An aspartate on a helix of the target, the protein with UniProt accession O27280, offers its carboxylate to the first heavy-chain loop of an antibody Fv. The rest of the site spreads across strands and loops where acidic and basic side chains mix with a few hydrophobic ones.

The target sequence is: MDSMNVPEVLEIKRIVEESESVKTFIFSWDFRREVRPGQFVMVWDFRDEKPMSVSLIDPVRSEIGISIRRVGEFTDRVHGLSEGDLLGIRGPYGRGFELMGRDILLVGGGIGMAPLAALADEATARGMRVDALVAARTADELLFLDRLEAAGVNISTCTDDGSCGFKGFAHERLLTLEENHDMAAVCGPEPMMFQVMRILDERDVPAQLSLERYMKCAVGICGQCCLDDTGFRVCAEGPVFWSQELSRVREFGRYRRDPAGRRVPW

The starting Fv is: VH: QVQLVQSGAEVKKPGSSVKVSCKASGGTFVTQGISWVRQAPGQGLEWMGRIIPRTGRAPYAQKFQGRVTITADKSTSTAYMELSSLRSEDTAVYYCARDDQYEGNFDPWGQGTAVTVSS VL: DIQMTQSPSSLSASVGDRVTITCRASQSISYYLSWYQQKPGKAPKLLIYAASSLQSGVPSRFSGSGSGTDFTLTITSLQPEDFATYYCQQTDYDPRTFGQGTKVEIK

The two are predicted to dock like this:
Amino acid sequence: MDSMNVPEVLEIKRIVEESESVKTFIFSWDFRREVRPGQFVMVWDFRDEKPMSVSLIDPVRSEIGISIRRVGEFTDRVHGLSEGDLLGIRGPYGRGFELMGRDILLVGGGIGMAPLAALADEATARGMRVDALVAARTADELLFLDRLEAAGVNISTCTDDGSCGFKGFAHERLLTLEENHDMAAVCGPEPMMFQVMRILDERDVPAQLSLERYMKCAVGICGQCCLDDTGFRVCAEGPVFWSQELSRVREFGRYRRDPAGRRVPW
Amino acid sequence: QVQLVQSGAEVKKPGSSVKVSCKASGGTFVTQGISWVRQAPGQGLEWMGRIIPRTGRAPYAQKFQGRVTITADKSTSTAYMELSSLRSEDTAVYYCARDDQYEGNFDPWGQGTAVTVSS
Amino acid sequence: DIQMTQSPSSLSASVGDRVTITCRASQSISYYLSWYQQKPGKAPKLLIYAASSLQSGVPSRFSGSGSGTDFTLTITSLQPEDFATYYCQQTDYDPRTFGQGTKVEIK
């Protein structure tokens, strides 16, 4: 095993309970290893290793936060941990978001709000006007609302069941929002991101979207994270792509591949 | 803006229990913690424990482990602190406070509940 | 448990004076330090969080500084309403712990 890929074992300093299913794990971090919003880390629980987005980047306190949704055996084990317990972390990896202009729109679905919360902190620190569309199935699953409000972000919400804000999908709410942002950043379920991308392209709003694919090495060697048509490796050339890069990818928003490489519908 | 209103003063005998309520209004009860802090006459501030109403998780200070129970009722936006096996040294003003999960500071505070333990 | 030590335990000052209160943690708490003001018979009031951030509605004559283990609260021109007891609090680790308090009295 190459020593550059060995996870650093870190103590969980603090756990923030974001929802019934989402926790943010906060670690001390040496910022000689720079971290950008939209980059990811590989989290190792001493059995398995999974990619997770960084949601908090705080160089002043020398801390990062990693938000994890409970969805299976690995994340169940991690959610069972307490402050003082250990996790392995390697990274960061991938290309992060680039900020431009004065006005940014964030569109996040579910846990996809995690990297966008980190981006919101950076954007507001630069003096940008930040609008966020935060989407979830229910009100109880809307993430980071208090944190975004405290940062001065203008929040719109939508829920599938209408329990908070607009009843419907993120792209439906987007059609009712103002159209004159300098850029957008999008992260969430890929079908949502595809629909949002189409609207933003029609409006000529430059958009960056964060994709998820199966990952093994996280450094671009194994090819498990490649996109059809272009051969872009999500772990090396992404996970954040400009919308024009994704417009050449027929797979995006239409199907995915399982770990064995088979096409499966979304 | 969040306000925290606590139940009224109580006089208790040694060996009994007290349950103090803390009702939140004007803000989001379920997304932040509620901490309990006491202050004995002429003394400083002492953290007892907290609750996260969304999940029900309630860590306690070691000194109070086994005697304190902190709960929340989301439907009424009310947290409760129950202290059992009261002793004279438990005479104090008991405060609740909104506890920010990221920063850990307390703002706002309830008005306080005086509890006197005497025979 | 992280012990918080305030200095001085009390001081006497006149209106208009500059007042400095220090707080030392038994281990590093980064910037996780809050300052509270408490008047007799009242609940504490948050003044400063994150070591140096001024809470909304708090007069600008209050300021906080420091990181790691050593922190300072400064009042640059003491006013009659500032005579109170001041507490520091570490917010980095549970149990949350407070300094023993500093009573600021009129000379």
């Amino acid at each position: 095993m190459d020593s550059m890929n060995v996870p650093e074992v870190l103590e969980i300093k603090r756990i923030v309970e974001e929802s019934e299913s989402v926790k943010t794990f906060i670690f001390s971090w040496d910022f000689r290893r720079e971290v950008r919003p939209g980059q990811f880390v590989m989290v190792w629980d001493f059995r398995d290793e999974k990619p997770m987005s960084v949601s908090l980047i705080d160089p002043v306190r020398s801390e990062i936060g990693i938000s994890i949704r409970r969805v299976g055996e690995f994340t169940d084990r991690v959610h069972g941990l307490s402050e003082g317990d250990l996790l392995g972390i390697r990274g960061p990896y991938g290309r992060g978001f680039e900020l431009m202009g004065r006005d940014i729109l964030l569109v996040g679905g579910g846990i996809g709000m995690a990297p966008l919360a980190a981006l919101a902190d950076e954007a507001t620190a630069r003096g940008m006007r930040v609008d966020a569309l935060v989407a979830a199935r229910t009100a109880d699953e809307l993430l980071f609302l208090d944190r975004l409000e405290a940062a001065g972000v203008n929040i719109s919400t939508c829920t599938d069941d209408g329990s908070c804000g607009f009843k419907g999908f993120a792209h439906e709410r987007l059609l009712t929002l103002e159209e004159n942002h300098d850029m957008a950043a999008v992260c969430g379920p890929e079908p949502m991101m595809f629909q949002v991308m189409r609207i933003l392209d029609e409006r000529d709003v430059p958009a960056q979207l964060s994709l998820e694919r199966y990952m093994k090495c996280a450094v671009g060697i194994c090819g498990q994270c490649c996109l059809d048509d272009t051969g872009f490796r999500v772990c090396a050339e992404g996970p954040v792509f400009w919308s024009q890069e994704l417009s050449r990818v027929r797979e995006f928003g239409r199907y995915r591949r399982d770990p064995a490489g088979r096409r499966v519908p979304w | 803006q969040v306000q925290l209103v606590q139940s009224g003063a109580e006089v208790k005998k040694p060996g009994s229990s007290v349950k103090v309520s803390c009702k939140a209004s004007g803000g989001t009860f379920v997304t932040q913690g509620i901490s309990w802090v006491r202050q004995a006459p002429g003394q400083g501030l002492e953290w007892m424990g907290r609750i996260i109403p969304r999940t029900g998780r309630a860590p306690y200070a070691q000194k109070f482990q086994g005697r304190v129970t902190i709960t929340a009722d989301k439907s009424t936006s009310t947290a409760y602190m129950e202290l059992s096996s009261l002793r004279s040294e438990d005479t104090a003003v008991y405060y609740c406070a909104r506890d920010d999960q990221y920063e850990g500071n307390f703002d706002p505070w309830g008005q306080g509940t005086a509890v006197t333990v005497s025979s | 448990d992280i012990q918080m030590t305030q200095s001085p335990s009390s001081l006497s000052a006149s209106v208009g004076d500059r007042v400095t209160i220090t707080c030392r943690a038994s281990q590093s708490i980064s910037y996780y330090l809050s300052w509270y003001q408490q008047k007799p018979g009242k609940a504490p009031k948050l003044l400063i969080y994150a070591a140096s951030s001024l809470q909304s509605g708090v007069p600008s004559r209050f300021s906080g500084s420091g990181s790691g283990t050593d922190f300072t609260l400064t009042i640059t021109s003491l006013q009659p309403e500032d005579f109170a007891t001041y507490y520091c609090q570490q917010t980095d680790y549970d149990p949350r712990t407070f300094g023993q308090g500093t009573k600021v009295e009129i000379k």

All structures and binding effects here are predictions drawn from modelled interfaces, not measurements. Antibody residues carry the prefix VH or VL and are numbered sequentially along each chain, while unprefixed residues belong to the target. Each step changes the parent sequence, the best design so far, and is judged against it.

What happens with VL Y32N+T91N? In CDR-L1, VL Y32 lies against R14, R61 and E63 and hydrogen-bonds to R14 and E63, while VL T91 in CDR-L3 has no consistent partner. Predicted affinity is much lower, and the Fv cannot be placed reliably on the target. Asparagine is probably too small to replace the ring, though either substitution could be responsible. The parent sequence stays.

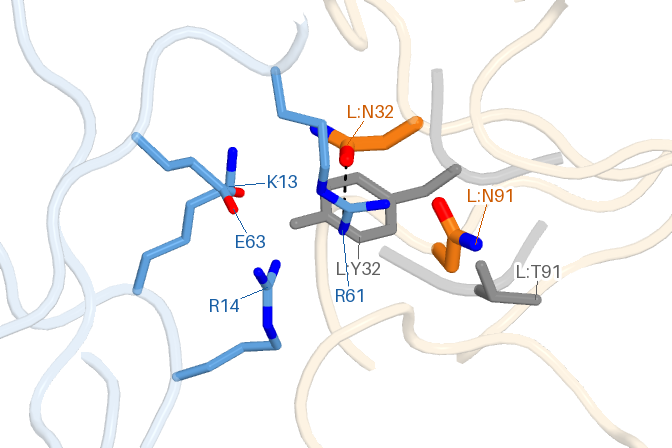
VL Y32N+T91N is shown with old side chains in gray, new ones in orange, and target residues K13, R14, R61 and E63 in blue. Only one of the repeated predictions is pictured each time, with dashes for its possible hydrogen bonds; some don't hold up in repeat predictions, and the text doesn't count them.

How does VH T55Y + VL D92Q fare? VH T55 in CDR-H2 touches and hydrogen-bonds to E17, and VL D92 in CDR-L3 forms a salt bridge with K13. The pair is expected to reduce affinity greatly and is dropped. No trustworthy binding arrangement emerges, so crowding by the tyrosine and loss of the charge pair are only plausible causes.

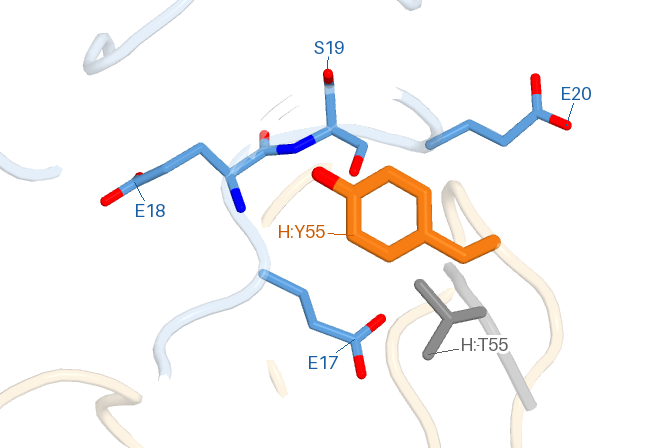
VH T55Y is shown with target residues E17, E18, S19 and E20.

What of VH V30Y + VL T91S, in CDR-H1 and CDR-L3, where neither old residue holds a steady contact? The predicted effect is positive, and both substitutions enter the parent sequence. VH Y30 rests against helix residue D140 and hydrogen-bonds to it, while the backbone of VL S91 bonds to R14. Tyrosine offers reach and a hydroxyl that valine lacks, and the smaller serine may let its loop settle closer, but their contributions cannot be separated.

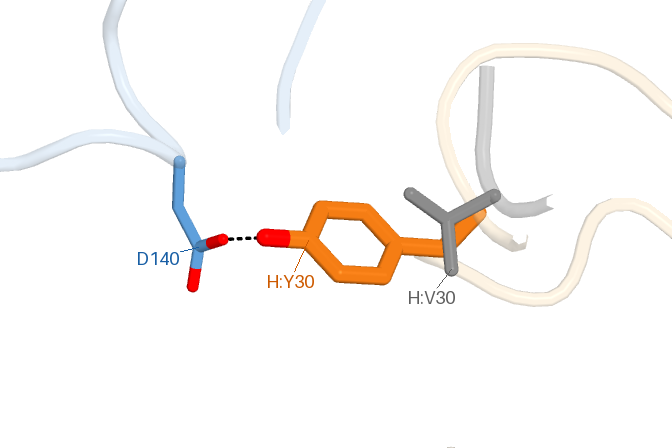
VH V30Y is shown with target residue D140.

VH Q32 in CDR-H1 hydrogen-bonds to D146, the aspartate introduced at the outset, so what does VH Q32H do? Predicted affinity is lower, and glutamine stays. The histidine still bonds to D146 and also leans against it. Nearby, VH R98 loses a salt bridge to D146, while VH T28 and VH R54 gain contacts. This mixed exchange does not clearly explain the decline.

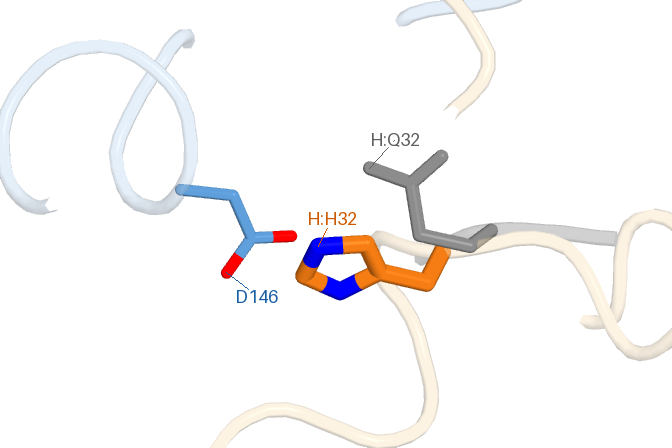
VH Q32H is shown with target residue D146.

What follows from VH Q101K in CDR-H3? The glutamine lies along strand residues V16 and E17 and hydrogen-bonds to the E17 backbone. The predicted effect is strongly negative, so the step is discarded. The modelled complex is too uncertain to read, but a neutral amide probably suits this backbone edge better than a charged amine, which is costly to remove from water.

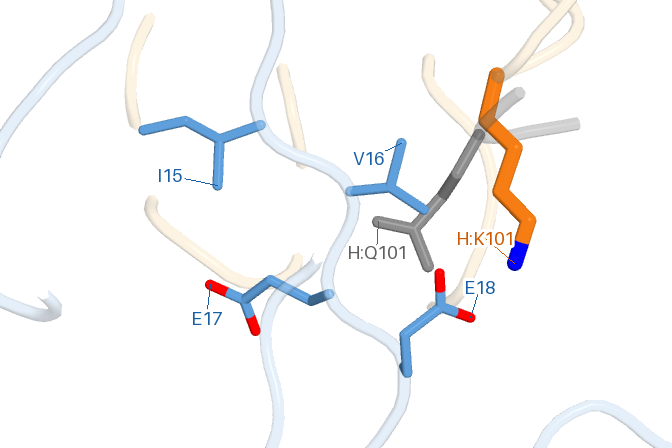
VH Q101K is shown with target residues I15, V16, E17 and E18.

How does VL Y32R compare with the parent sequence, whose tyrosine touches R61 and E63 and hydrogen-bonds to E63? Predicted affinity is essentially unchanged, and tyrosine is retained. The arginine forms a salt bridge with E63 but also presses against the positively charged K13 and R14. Attraction and repulsion may roughly cancel, although contacts shift elsewhere too.

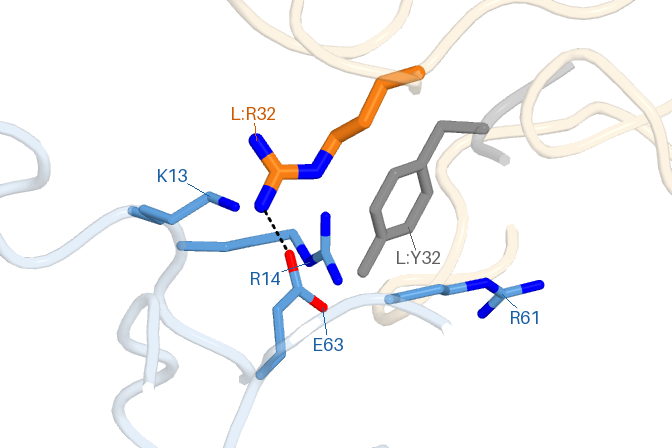
VL Y32R is shown with target residues K13, R14, R61 and E63.

And VL Y32F+S91T? This step removes the hydroxyl from the tyrosine that bonds to E63 and restores threonine where the serine backbone bonds to R14. It is expected to reduce affinity sharply, and neither substitution is kept. The Fv finds no dependable position. Since the starting design accommodates VL T91, suspicion falls on the missing hydroxyl, though that change is not tested alone.

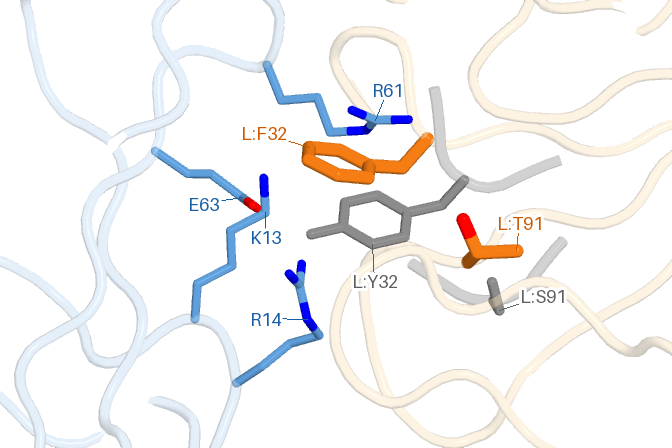
VL Y32F+S91T is shown with target residues K13, R14, R61 and E63.

What does VH Q32Y do in place of the glutamine that hydrogen-bonds to D146? Predicted affinity is much higher, and this variant becomes the parent sequence. VH Y32 lies against D146 and bonds to it through its own backbone. VH Y30 also gains a backbone bond to D146 and settles against L145 and D146. The VH R98 salt bridge disappears, as it does with histidine, so that loss alone cannot decide the outcome. The larger ring may seat the whole loop more snugly against the helix.

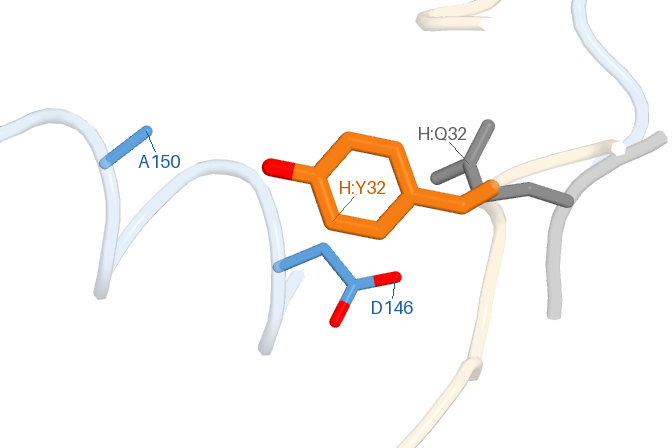
VH Q32Y is shown with target residues D146 and A150.

In CDR-H2, VH R57 rests on E17 and forms a salt bridge with it, so what comes of VH R57D? A large negative effect is predicted, and arginine remains. The aspartate still touches E17, but now sets one negative charge beside another. That repulsion is the likely cause, and VH Y30 also loses its hold on L145 and D146 as it shifts toward A139.

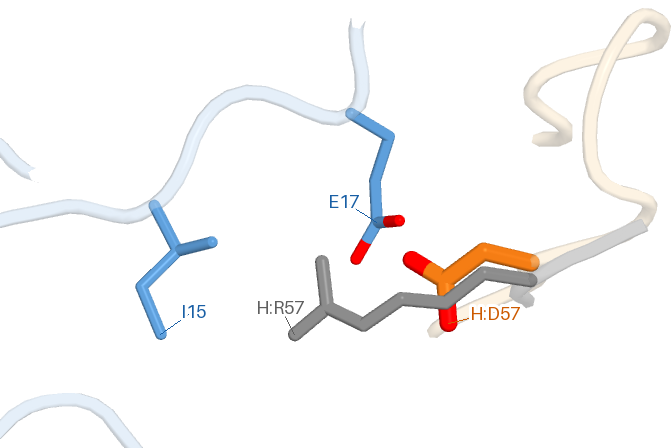
VH R57D is shown with target residues I15 and E17.

Where does VH Y102W + VL S30D lead? VH Y102 in CDR-H3 nestles among V16, I26, L56 and R147 and hydrogen-bonds to E18 and R147, whereas VL S30 in CDR-L1 only grazes R61. Predicted affinity is far lower, and the parent sequence stands. The new placement is unreliable, so its contacts cannot be trusted. Tryptophan is bulkier and has no hydroxyl, which may spoil a close fit, but the added aspartate could also contribute.

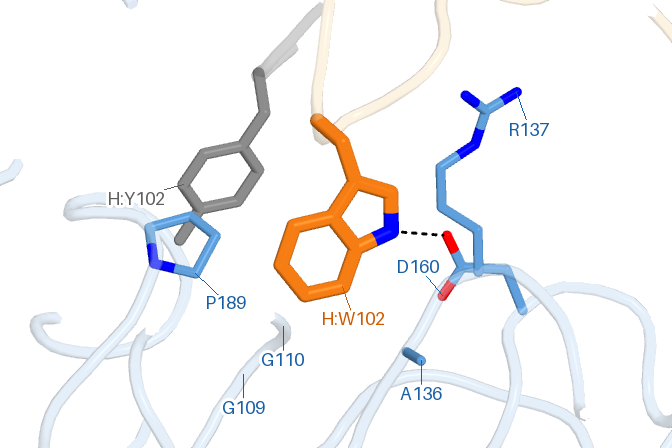
VH Y102W is shown with the old binder overlaid on the new pose, alongside target residues G109, G110, A136, R137, D160 and P189.

What is the effect of VH P59R + VL S30N? The CDR-H2 proline has no lasting contact with the target, and the serine just brushes R61. Together the substitutions are expected to enhance affinity, and both are carried forward. VH R59 forms a salt bridge with loop residue E83, while VL N30 touches R61 and bonds to its backbone. Either or both may help by engaging an available polar partner, even though VH R57 now sits near the like charge of K23.

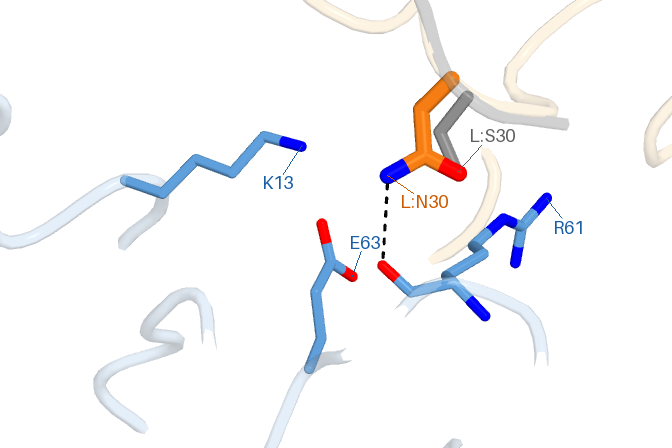
VL S30N is shown with target residues K13, R61 and E63.

How about VH R59Y + VL Y32Q? The arginine pairs with E83, and the tyrosine lies against R14, R61 and E63 with a hydrogen bond to E63. The predicted effect is strongly negative, and both are set aside. VH Y59 bonds to E17 instead of E83, and VL Q32 scarcely reaches R14 and E63. Losing the salt bridge, the ring's broad contact or both probably outweighs the new bonds.

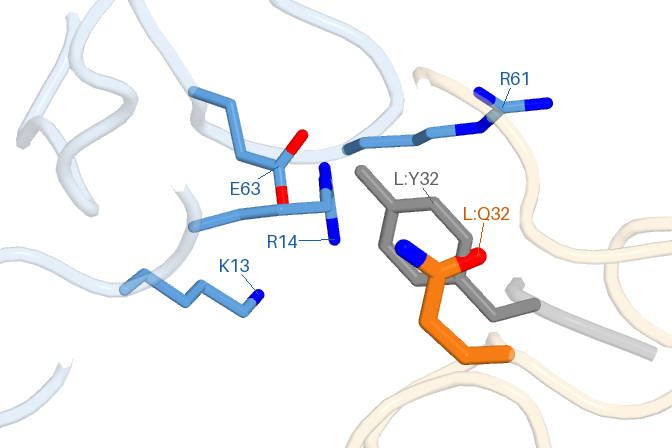
VL Y32Q is shown with target residues K13, R14, R61 and E63.

What results from VH R54V + VL A50L? VH R54 in CDR-H2 hydrogen-bonds to the backbones of E18, A139, D140 and L142 and touches S19 and D140, while VL A50 in CDR-L2 makes glancing contact with R61. Predicted affinity is much lower, so the parent sequence holds. Valine still touches S19 and D140, and leucine meets R61, but the arginine's bonds vanish and CDR-H1 loses backbone bonds to D146. The arginine's link between strand and helix is the likelier loss, though the step does not isolate it.

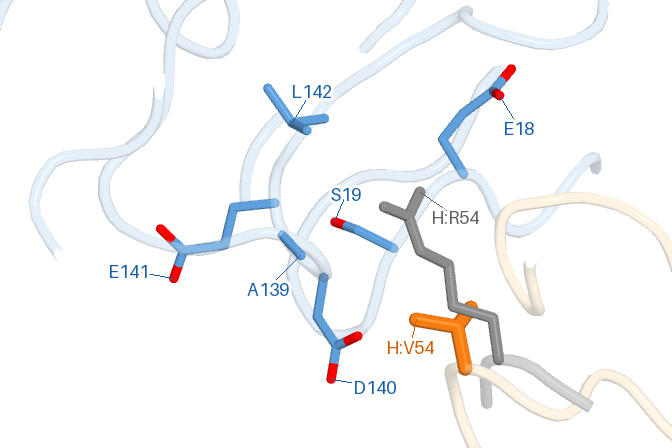
VH R54V is shown with target residues E18, S19, A139, D140, E141 and L142.

VL N30 touches R61 and bonds to its backbone, so how does VL N30R compare? The predicted effect is about neutral, and asparagine is kept. The arginine reaches K13, hydrogen-bonds to S28 and forms a salt bridge with E63. Meanwhile VH E103 loses its salt bridge to R61, and VL Y31 gives up contacts with V60 and R61. One set of interactions seems to be traded for another of similar worth.

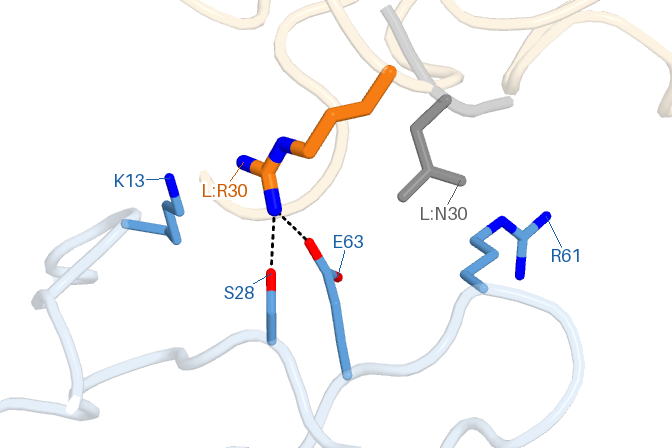
VL N30R is shown with target residues K13, S28, R61 and E63.

The best design overall carries VH V30Y+Q32Y+P59R and VL S30N+T91S. Its interface is modelled with confidence, and its predicted affinity is much higher than that of the start.

Its sequence is: VH: QVQLVQSGAEVKKPGSSVKVSCKASGGTFYTYGISWVRQAPGQGLEWMGRIIPRTGRARYAQKFQGRVTITADKSTSTAYMELSSLRSEDTAVYYCARDDQYEGNFDPWGQGTAVTVSS VL: DIQMTQSPSSLSASVGDRVTITCRASQSINYYLSWYQQKPGKAPKLLIYAASSLQSGVPSRFSGSGSGTDFTLTITSLQPEDFATYYCQQSDYDPRTFGQGTKVEIK

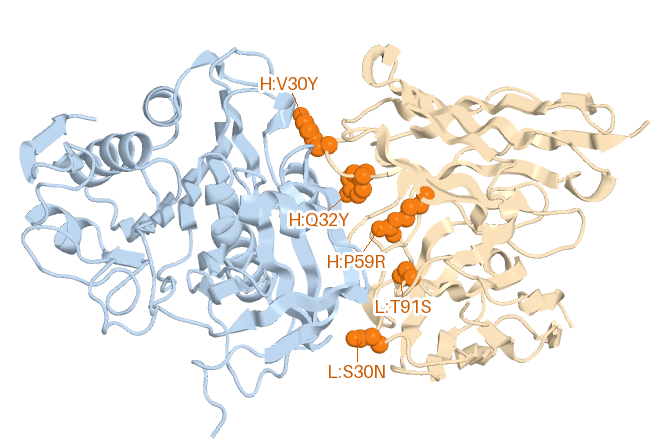
The final complex is shown with the target in pale blue, the binder in pale orange, and side chains that differ from the start as orange spheres.

Against the helix at L145 and D146, the predictions favor tyrosines at VH 30 and VH 32, which combine packing with backbone hydrogen bonds. The evidence is clearest for VH Y32. Along the strand from V16 to E18, they favor a neutral amide at VH 101 and an arginine at VH 57 to pair with E17. Steps with paired substitutions give less direct support to tyrosine at VH 102 in the hydrophobic patch, arginine at VH 54 for the target's backbone, a small polar residue at VH 55, and arginine at VH 59 for E83.

On the mixed charges of K13, R14, R61 and E63, the predictions favor a VL 32 side chain that both packs and bonds to E63, with tyrosine and arginine about equal. Asparagine or arginine suits VL 30, alongside serine at VL 91 and aspartate at VL 92. They argue against an acid at VH 57, lysine at VH 101 and histidine at VH 32, and they suggest caution with any substitution that removes a side chain's polar links to the target without replacing them.